# Fitting a minibinder to a TNase-like protein

The binder covers a partly helical surface of a TNase-like domain-containing protein from Fundidesulfovibrio, where lysines and arginines mingle with aromatic side chains and leucines. All structures and binding effects here come from computation, not experiment.

Target sequence: MKTRLAAVFLLSVVAAQAWAFSGRVSNVHDGDTITVDGTRVRLYGIDAPELAQPGGHASRDFLASLVEGRSVEVKVVDTDAYGRKVGLVRAPGADDVNAAMVKAGHAWVYRKYCQNCYAMLLAEKLARYRSLGLWDEPGKPVPPWVWRKRHGRTR

Starting binder, 63 residues: QKKPKFNEKHLKELEELEEEEQKEMEKDDDEEDKEYLKENRKEDKKLNKIVFKEVEEEEKEEQ

This is the structural model for those sequences.
Amino acid sequence: MKTRLAAVFLLSVVAAQAWAFSGRVSNVHDGDTITVDGTRVRLYGIDAPELAQPGGHASRDFLASLVEGRSVEVKVVDTDAYGRKVGLVRAPGADDVNAAMVKAGHAWVYRKYCQNCYAMLLAEKLARYRSLGLWDEPGKPVPPWVWRKRHGRTR
Amino acid sequence: QKKPKFNEKHLKELEELEEEEQKEMEKDDDEEDKEYLKENRKEDKKLNKIVFKEVEEEEKEEQ
């Protein structure tokens, strides 16, 4: 009886909460994907330009300035179709790395996966109005999901 | 840092950029994507009005 209750409790705890881990960032792949202690992590709620896309290197470098070589905390909210953990990242000096990418004009908000989209969308609009990062580039920034469809995703 | 004075030109430029993004995304024939983009466009128009008011008030306080 008690053993069954303990097992149910453990399963309920695991199922009922997002889990978190901490680790050192060993690689920043682009503006929304990092490796934390051997685990691939995609930043929840944002979509950064691809490296080959205009603004891609600047976006990657900005993320690297926040997290590269540092110990970060990842709050995991999902696993994507590629097996990457999708999460919220906190680093020393940056309580919300995902929001910092948008506020600096280095990523779009990805509305399909954004529970607090209103604040993030306002941050994106302000970054656009203030011509930060992507929004200071000559020409018309192409959303990364459009870029990927046009150019195929190769890794 | 000296900021440009806010005006309706900046709002119009933002809306034109968003319209171009919408056009690029609409080249995707997926029916589910079309409904998603339609809802996003409605939200964008509302948010642009909020941003316009916030920036306008911010510039008045700086004067």

Each round mutates the parent, the best design so far, and is compared with it. Mutations are always in the binder.

## Round 1: E20A+V55M

The starting binder has no reliable pose, so its contacts are unknown. What comes of changing Glu20 in its first helix to alanine and Val55 in its second to methionine?

Computed binding holds level. The pose remains uncertain, and the parent stays.

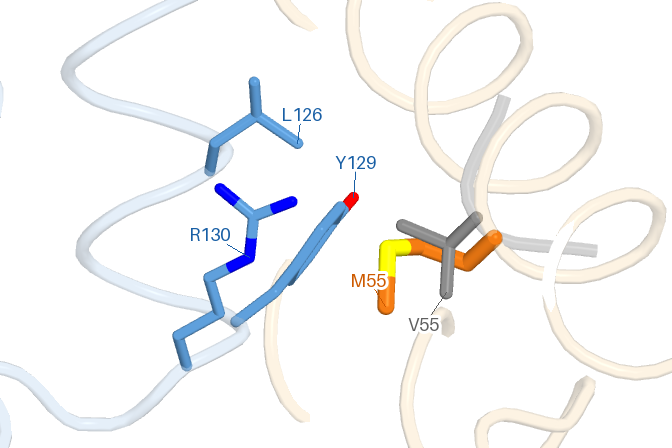
V55M with target Leu126, Tyr129 and Arg130; close-ups show old side chains in gray, new ones in orange and target residues in blue. In every panel, a dashed line is a polar contact in that particular model; the text counts only contacts that most of the models share.

## Round 2: E20N+E21K

What if two first-helix glutamates become asparagine and lysine?

Computed binding goes down. No pose explains it, though added positive charge may suit this basic surface poorly.

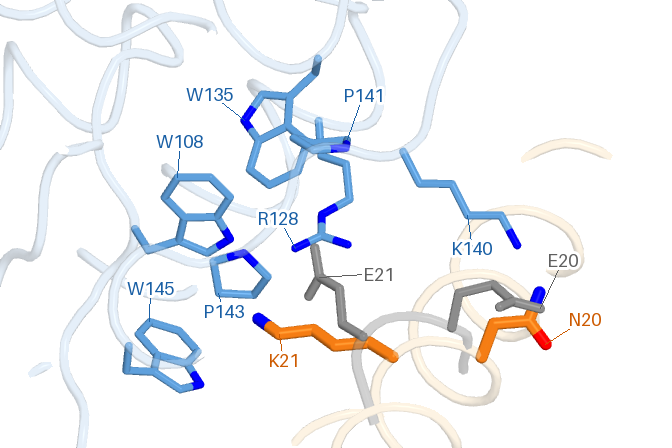
E20N+E21K with target Trp108, Arg128, Lys140 and Trp145.

## Round 3: L17I+E24A

Does branching Leu17 differently and trimming Glu24, both in the first helix, matter?

Computed binding hardly moves, and the binder's placement is still unresolved.

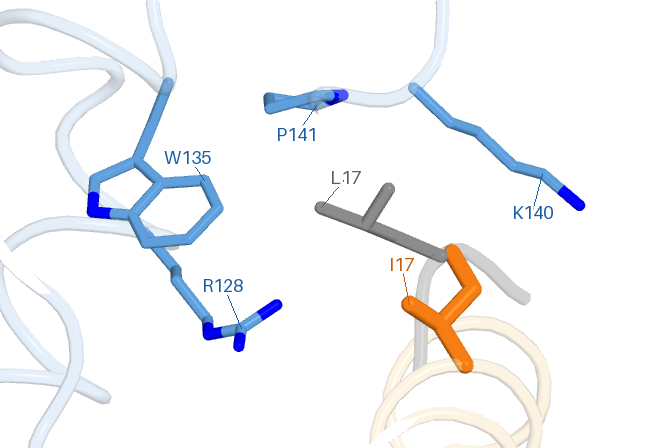
L17I with target Arg128, Trp135, Lys140 and Pro141.

## Round 4: E18A+N48G

How does the binder respond when each helix gives up a polar side chain?

Computed binding falls. Glycine may loosen the second helix, but there are no trustworthy contacts to consult.

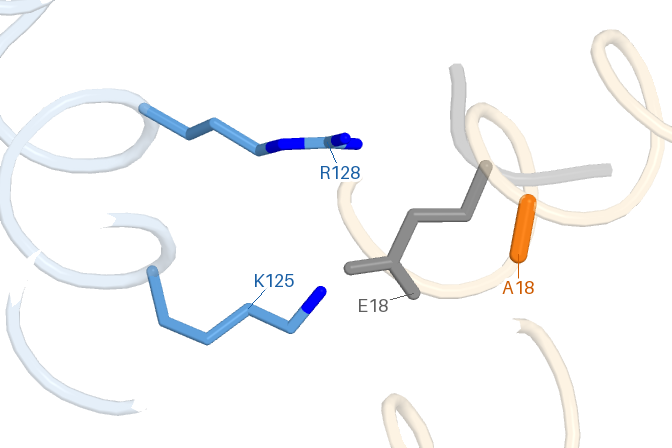
E18A with target Lys125 and Arg128.

## Round 5: M25L+L47K

What follows from leucine for Met25 in the first helix and lysine for Leu47 in the second?

Down goes computed binding, with no dependable pose to show why.

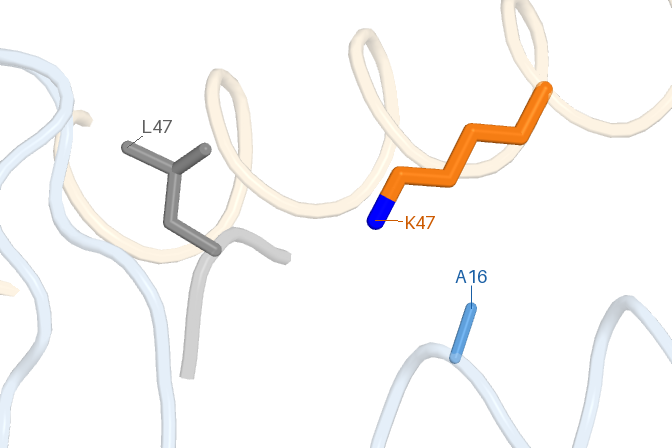
L47K with target Ala16, the old binder superimposed on the new pose.

## Round 6: L14V+E43K

What about shortening first-helix Leu14 and reversing the charge of second-helix Glu43?

Computed binding is about the same. Val14 now meets target Arg128 and Tyr129, and Lys43 meets target Tyr118, but the parent stays.

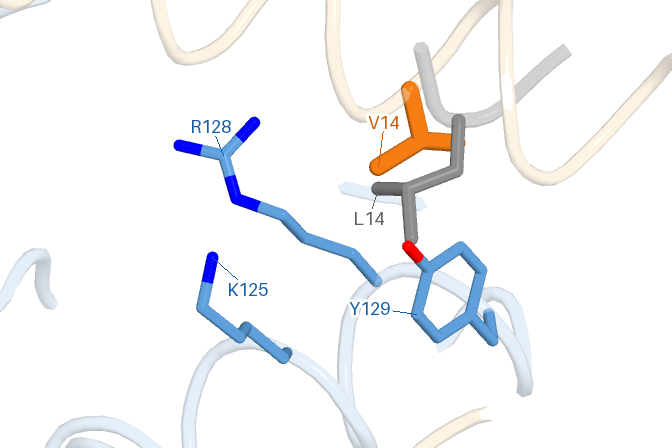
L14V with target Lys125, Arg128 and Tyr129.

## Round 7: E18T+D44A

How does removing an acid from each helix turn out?

Computed binding declines. The pose is uncertain, so weaker attraction to the basic surface is only a guess.

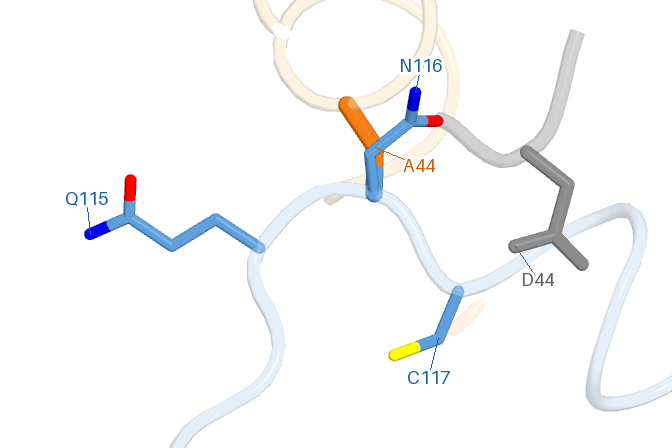
D44A with target Gln115, Asn116 and Cys117, the old binder superimposed on the new pose.

## Round 8: H10K+L17D

His10 and Leu17, in the first helix, have no known partners. What happens when both take a charge?

Computed binding goes up, and this becomes the parent. Lys10 lies against target Tyr129 and hydrogen-bonds to its backbone and to Ser131. Asp17 forms a salt bridge with target Lys140. These polar links may fix the helix in place, though their shares cannot be separated.

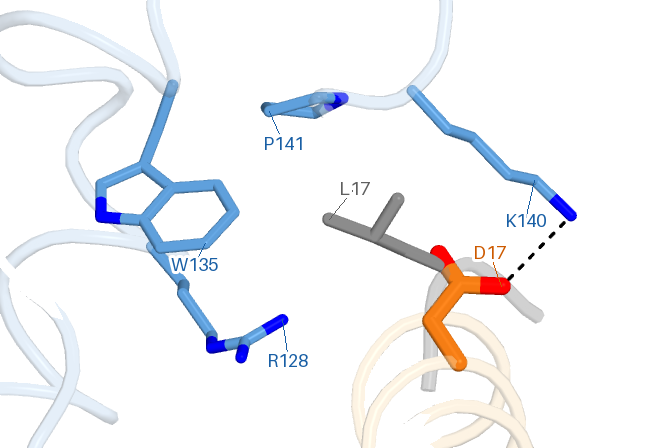
L17D with target Arg128, Trp135, Lys140 and Pro141.

## Round 9: L14V+E21D+E43I

Leu14 rests on target Arg128 and Tyr129. Glu21 pairs with target Arg128, touches Pro143 and hydrogen-bonds to Trp108 and, through backbone, Trp145. Glu43 pairs with target Arg111 and touches Tyr118. What does changing all three do?

Computed binding rises, giving a new parent. Asp21 keeps the glutamate's partners and adds a salt bridge to target Lys140. Val14 retains Arg128, and Ile43 retains Tyr118 but loses Arg111, which now hydrogen-bonds to binder Asn40. The shorter acid may fit better between the positive charges, and isoleucine plausibly suits the tyrosine ring, but neither is tested alone.

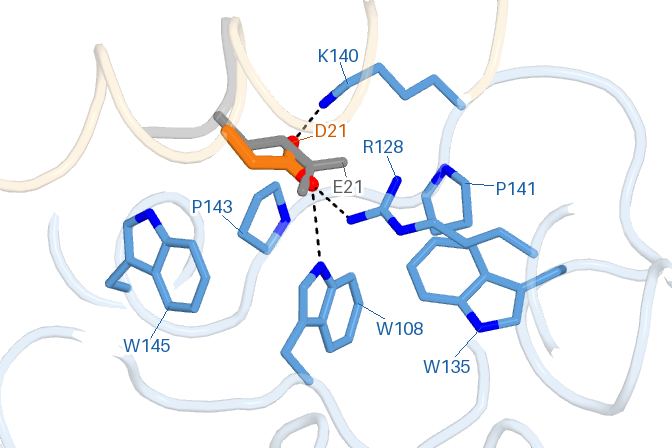
E21D with target Trp108, Arg128, Lys140 and Trp145.

## Round 10: D17E+E24Y

Asp17 leans on target Lys140, and Glu24 on target Val146. What is the effect of enlarging both?

Computed binding drops steeply. Both contacts persist, and Glu17 even adds a salt bridge to target Arg128, so the contacts do not explain the loss.

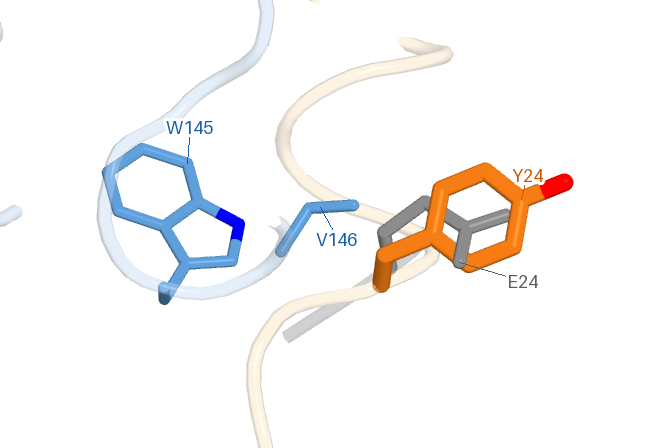
E24Y with target Trp145 and Val146.

## Round 11: I43T+D44M

Ile43 touches target Tyr118, while Asp44 forms salt bridges with target Arg111 and Lys125. How do threonine and methionine compare?

Computed binding goes down. Thr43 touches target Tyr118 and Leu121, and Met44 touches Arg111 and Leu121. The new packing probably cannot repay Asp44's lost salt bridges and binder Asn40's lost hydrogen bond.

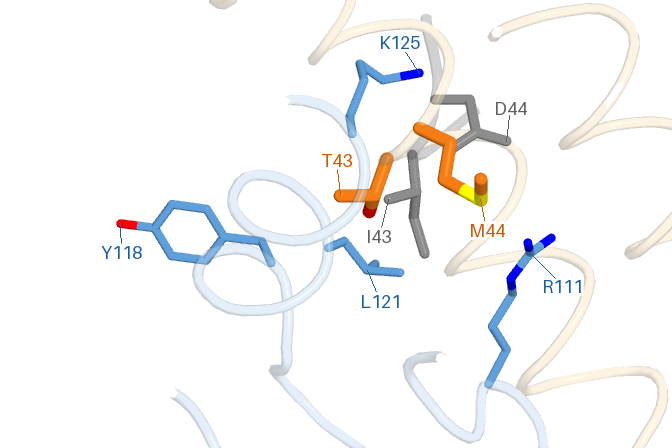
I43T+D44M with target Arg111, Tyr118, Leu121 and Lys125.

## Round 12: F6D+V51I

Phe6, in a loop, grazes target Tyr129, and second-helix Val51 sits against target Lys125. What do aspartate and isoleucine bring?

The result is a large fall in computed binding. Ile51 reaches target Leu122, Lys125 and Leu126, while Asp6 finds no lasting partner. Binder Asn7 trades its packing and backbone bond with Tyr129 for a different hydrogen bond, so a disturbed loop may be responsible.

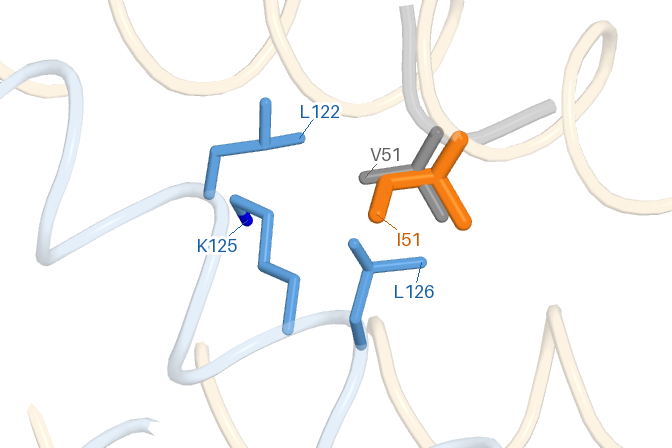
V51I with target Leu122, Lys125 and Leu126.

## Round 13: E18L+N40I+I43L

Glu18 pairs with target Lys125 and touches Arg128, but lies near the like-charged Glu124. Asn40 hydrogen-bonds to target Arg111, and Ile43 touches Tyr118. What if leucine, isoleucine and leucine take their places?

Computed binding weakens. Leu18 meets target Glu124 and Arg128, Ile40 meets Arg111, and both Ile40 and Leu43 reach Cys117 and Leu121. Losing the salt bridge and hydrogen bond together may outweigh this packing.

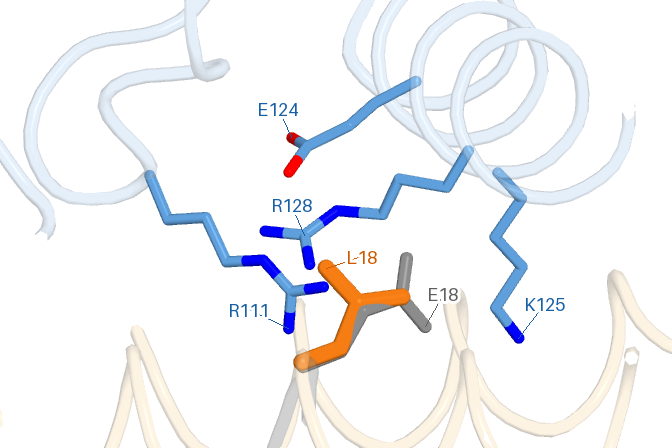
E18L with target Arg111, Glu124, Lys125 and Arg128.

## Round 14: E18V+D28N

Glu18 still sits by target Glu124, Lys125 and Arg128, and loop residue Asp28 has no regular partner. How do valine and asparagine fare?

Up goes computed binding, and the pair is carried forward. Val18 touches only target Arg128, binder Val14 gains Lys125 and Tyr129, and Asn28 stays free. Relief from Glu124's repulsion may help, but leucine also removes that charge, so size or the accompanying mutations probably matter too.

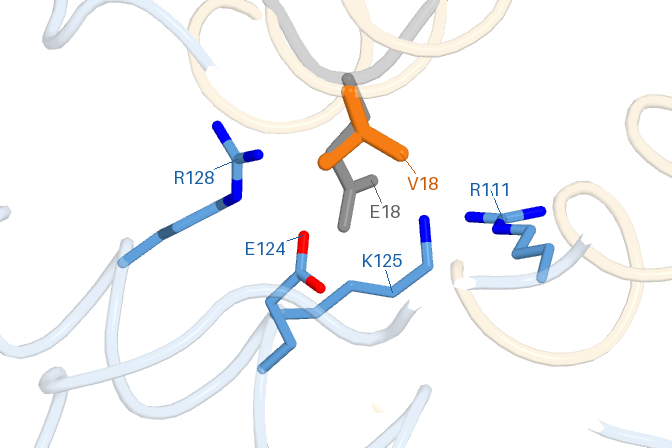
E18V with target Arg111, Glu124, Lys125 and Arg128.

## Round 15: L11Y+M25D

Leu11 lies on target Tyr129, and Met25 spans target Tyr110, Lys112 and Trp145. What results from a ring at one and a short acid at the other?

Computed binding goes down sharply. Tyr11 keeps Tyr129. Asp25 gains a salt bridge with Lys112 but loses Tyr110, and binder Asp21 loses its backbone bond to Trp145. Aspartate may be too short here, or tyrosine too bulky.

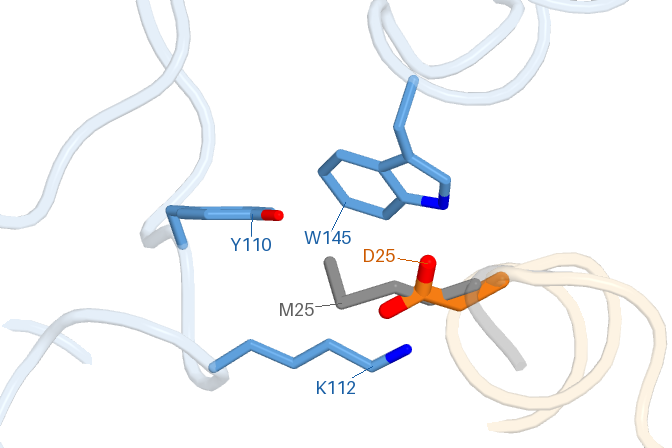
M25D with target Tyr110, Lys112 and Trp145.

## Round 16: M25E+E26F

Met25 has the same partners, and neighboring loop residue Glu26 brushes target Lys112. Where do glutamate and phenylalanine lead?

Computed binding is essentially unchanged, so the parent stays. Glu25 keeps methionine's contacts and hydrogen-bonds to the backbone of target Arg111 and Lys112. Phe26 covers those two residues, while binder Tyr36 loses them and Asn40 loses its hydrogen bond. Gains and losses may cancel.

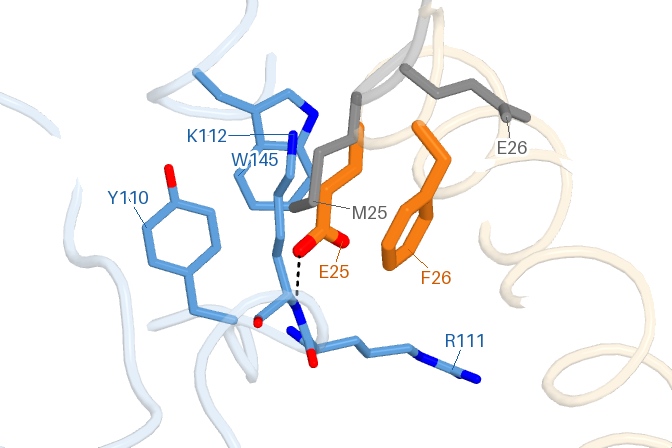
M25E+E26F with target Tyr110, Arg111, Lys112 and Trp145.

## Round 17: L11I+K27N

Leu11 rests on target Tyr129, and loop residue Lys27 has no consistent contact. Do isoleucine and asparagine make a difference?

There is no clear shift in computed binding, and the parent stays. Ile11 keeps Tyr129 and Asn27 only skims target Lys149, suggesting a nearly equivalent interface.

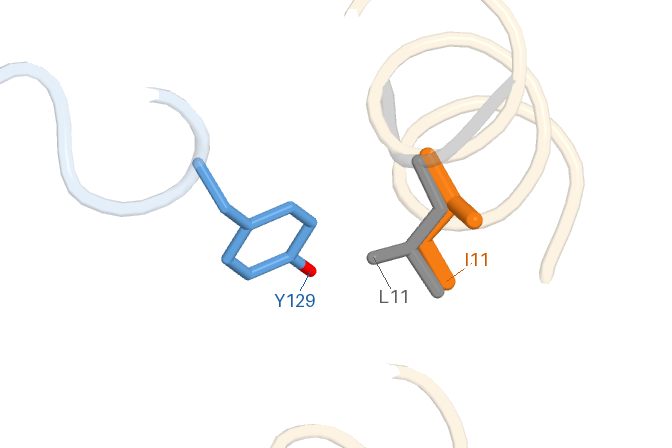
L11I with target Tyr129.

## The final design

The best design comes from round 14 and carries H10K+L14V+L17D+E18V+E21D+D28N+E43I. Its computed binding is far above the start's, and its interface is predicted with confidence.

Final sequence: QKKPKFNEKKLKEVEEDVEEDQKEMEKNDDEEDKEYLKENRKIDKKLNKIVFKEVEEEEKEEQ

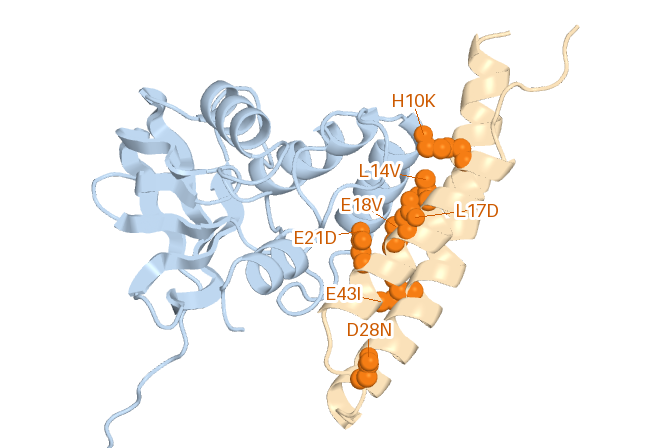
The final complex, with the target pale blue, the binder pale orange and side chains that differ from the start as orange spheres.

## What this target wants

Because every round combines mutations, single-position preferences are inferences. The predictions favor acids facing the target's positive charges: binder Asp21 between Arg128 and Lys140, Asp17 beside Lys140, and Asp44 between Arg111 and Lys125. Binder Lys10 and Asn40 supply hydrogen bonds to target Ser131 and Arg111.

They also favor modest nonpolar side chains: binder Leu11 or Ile11 and Val14 on target Tyr129, Val18 on Arg128, Ile43 on Tyr118, and Leu47 and Val51 along Lys125. Binder position 25 seems to need the length of methionine or glutamate to span target Tyr110, Lys112 and Trp145.

The predictions discourage trading the polar links at binder positions 40 and 44 for hydrophobic bulk. The steepest computed losses come with D17E+E24Y, F6D+V51I and L11Y+M25D, each of which adds a salt bridge somewhere, so a new contact alone is a poor guide.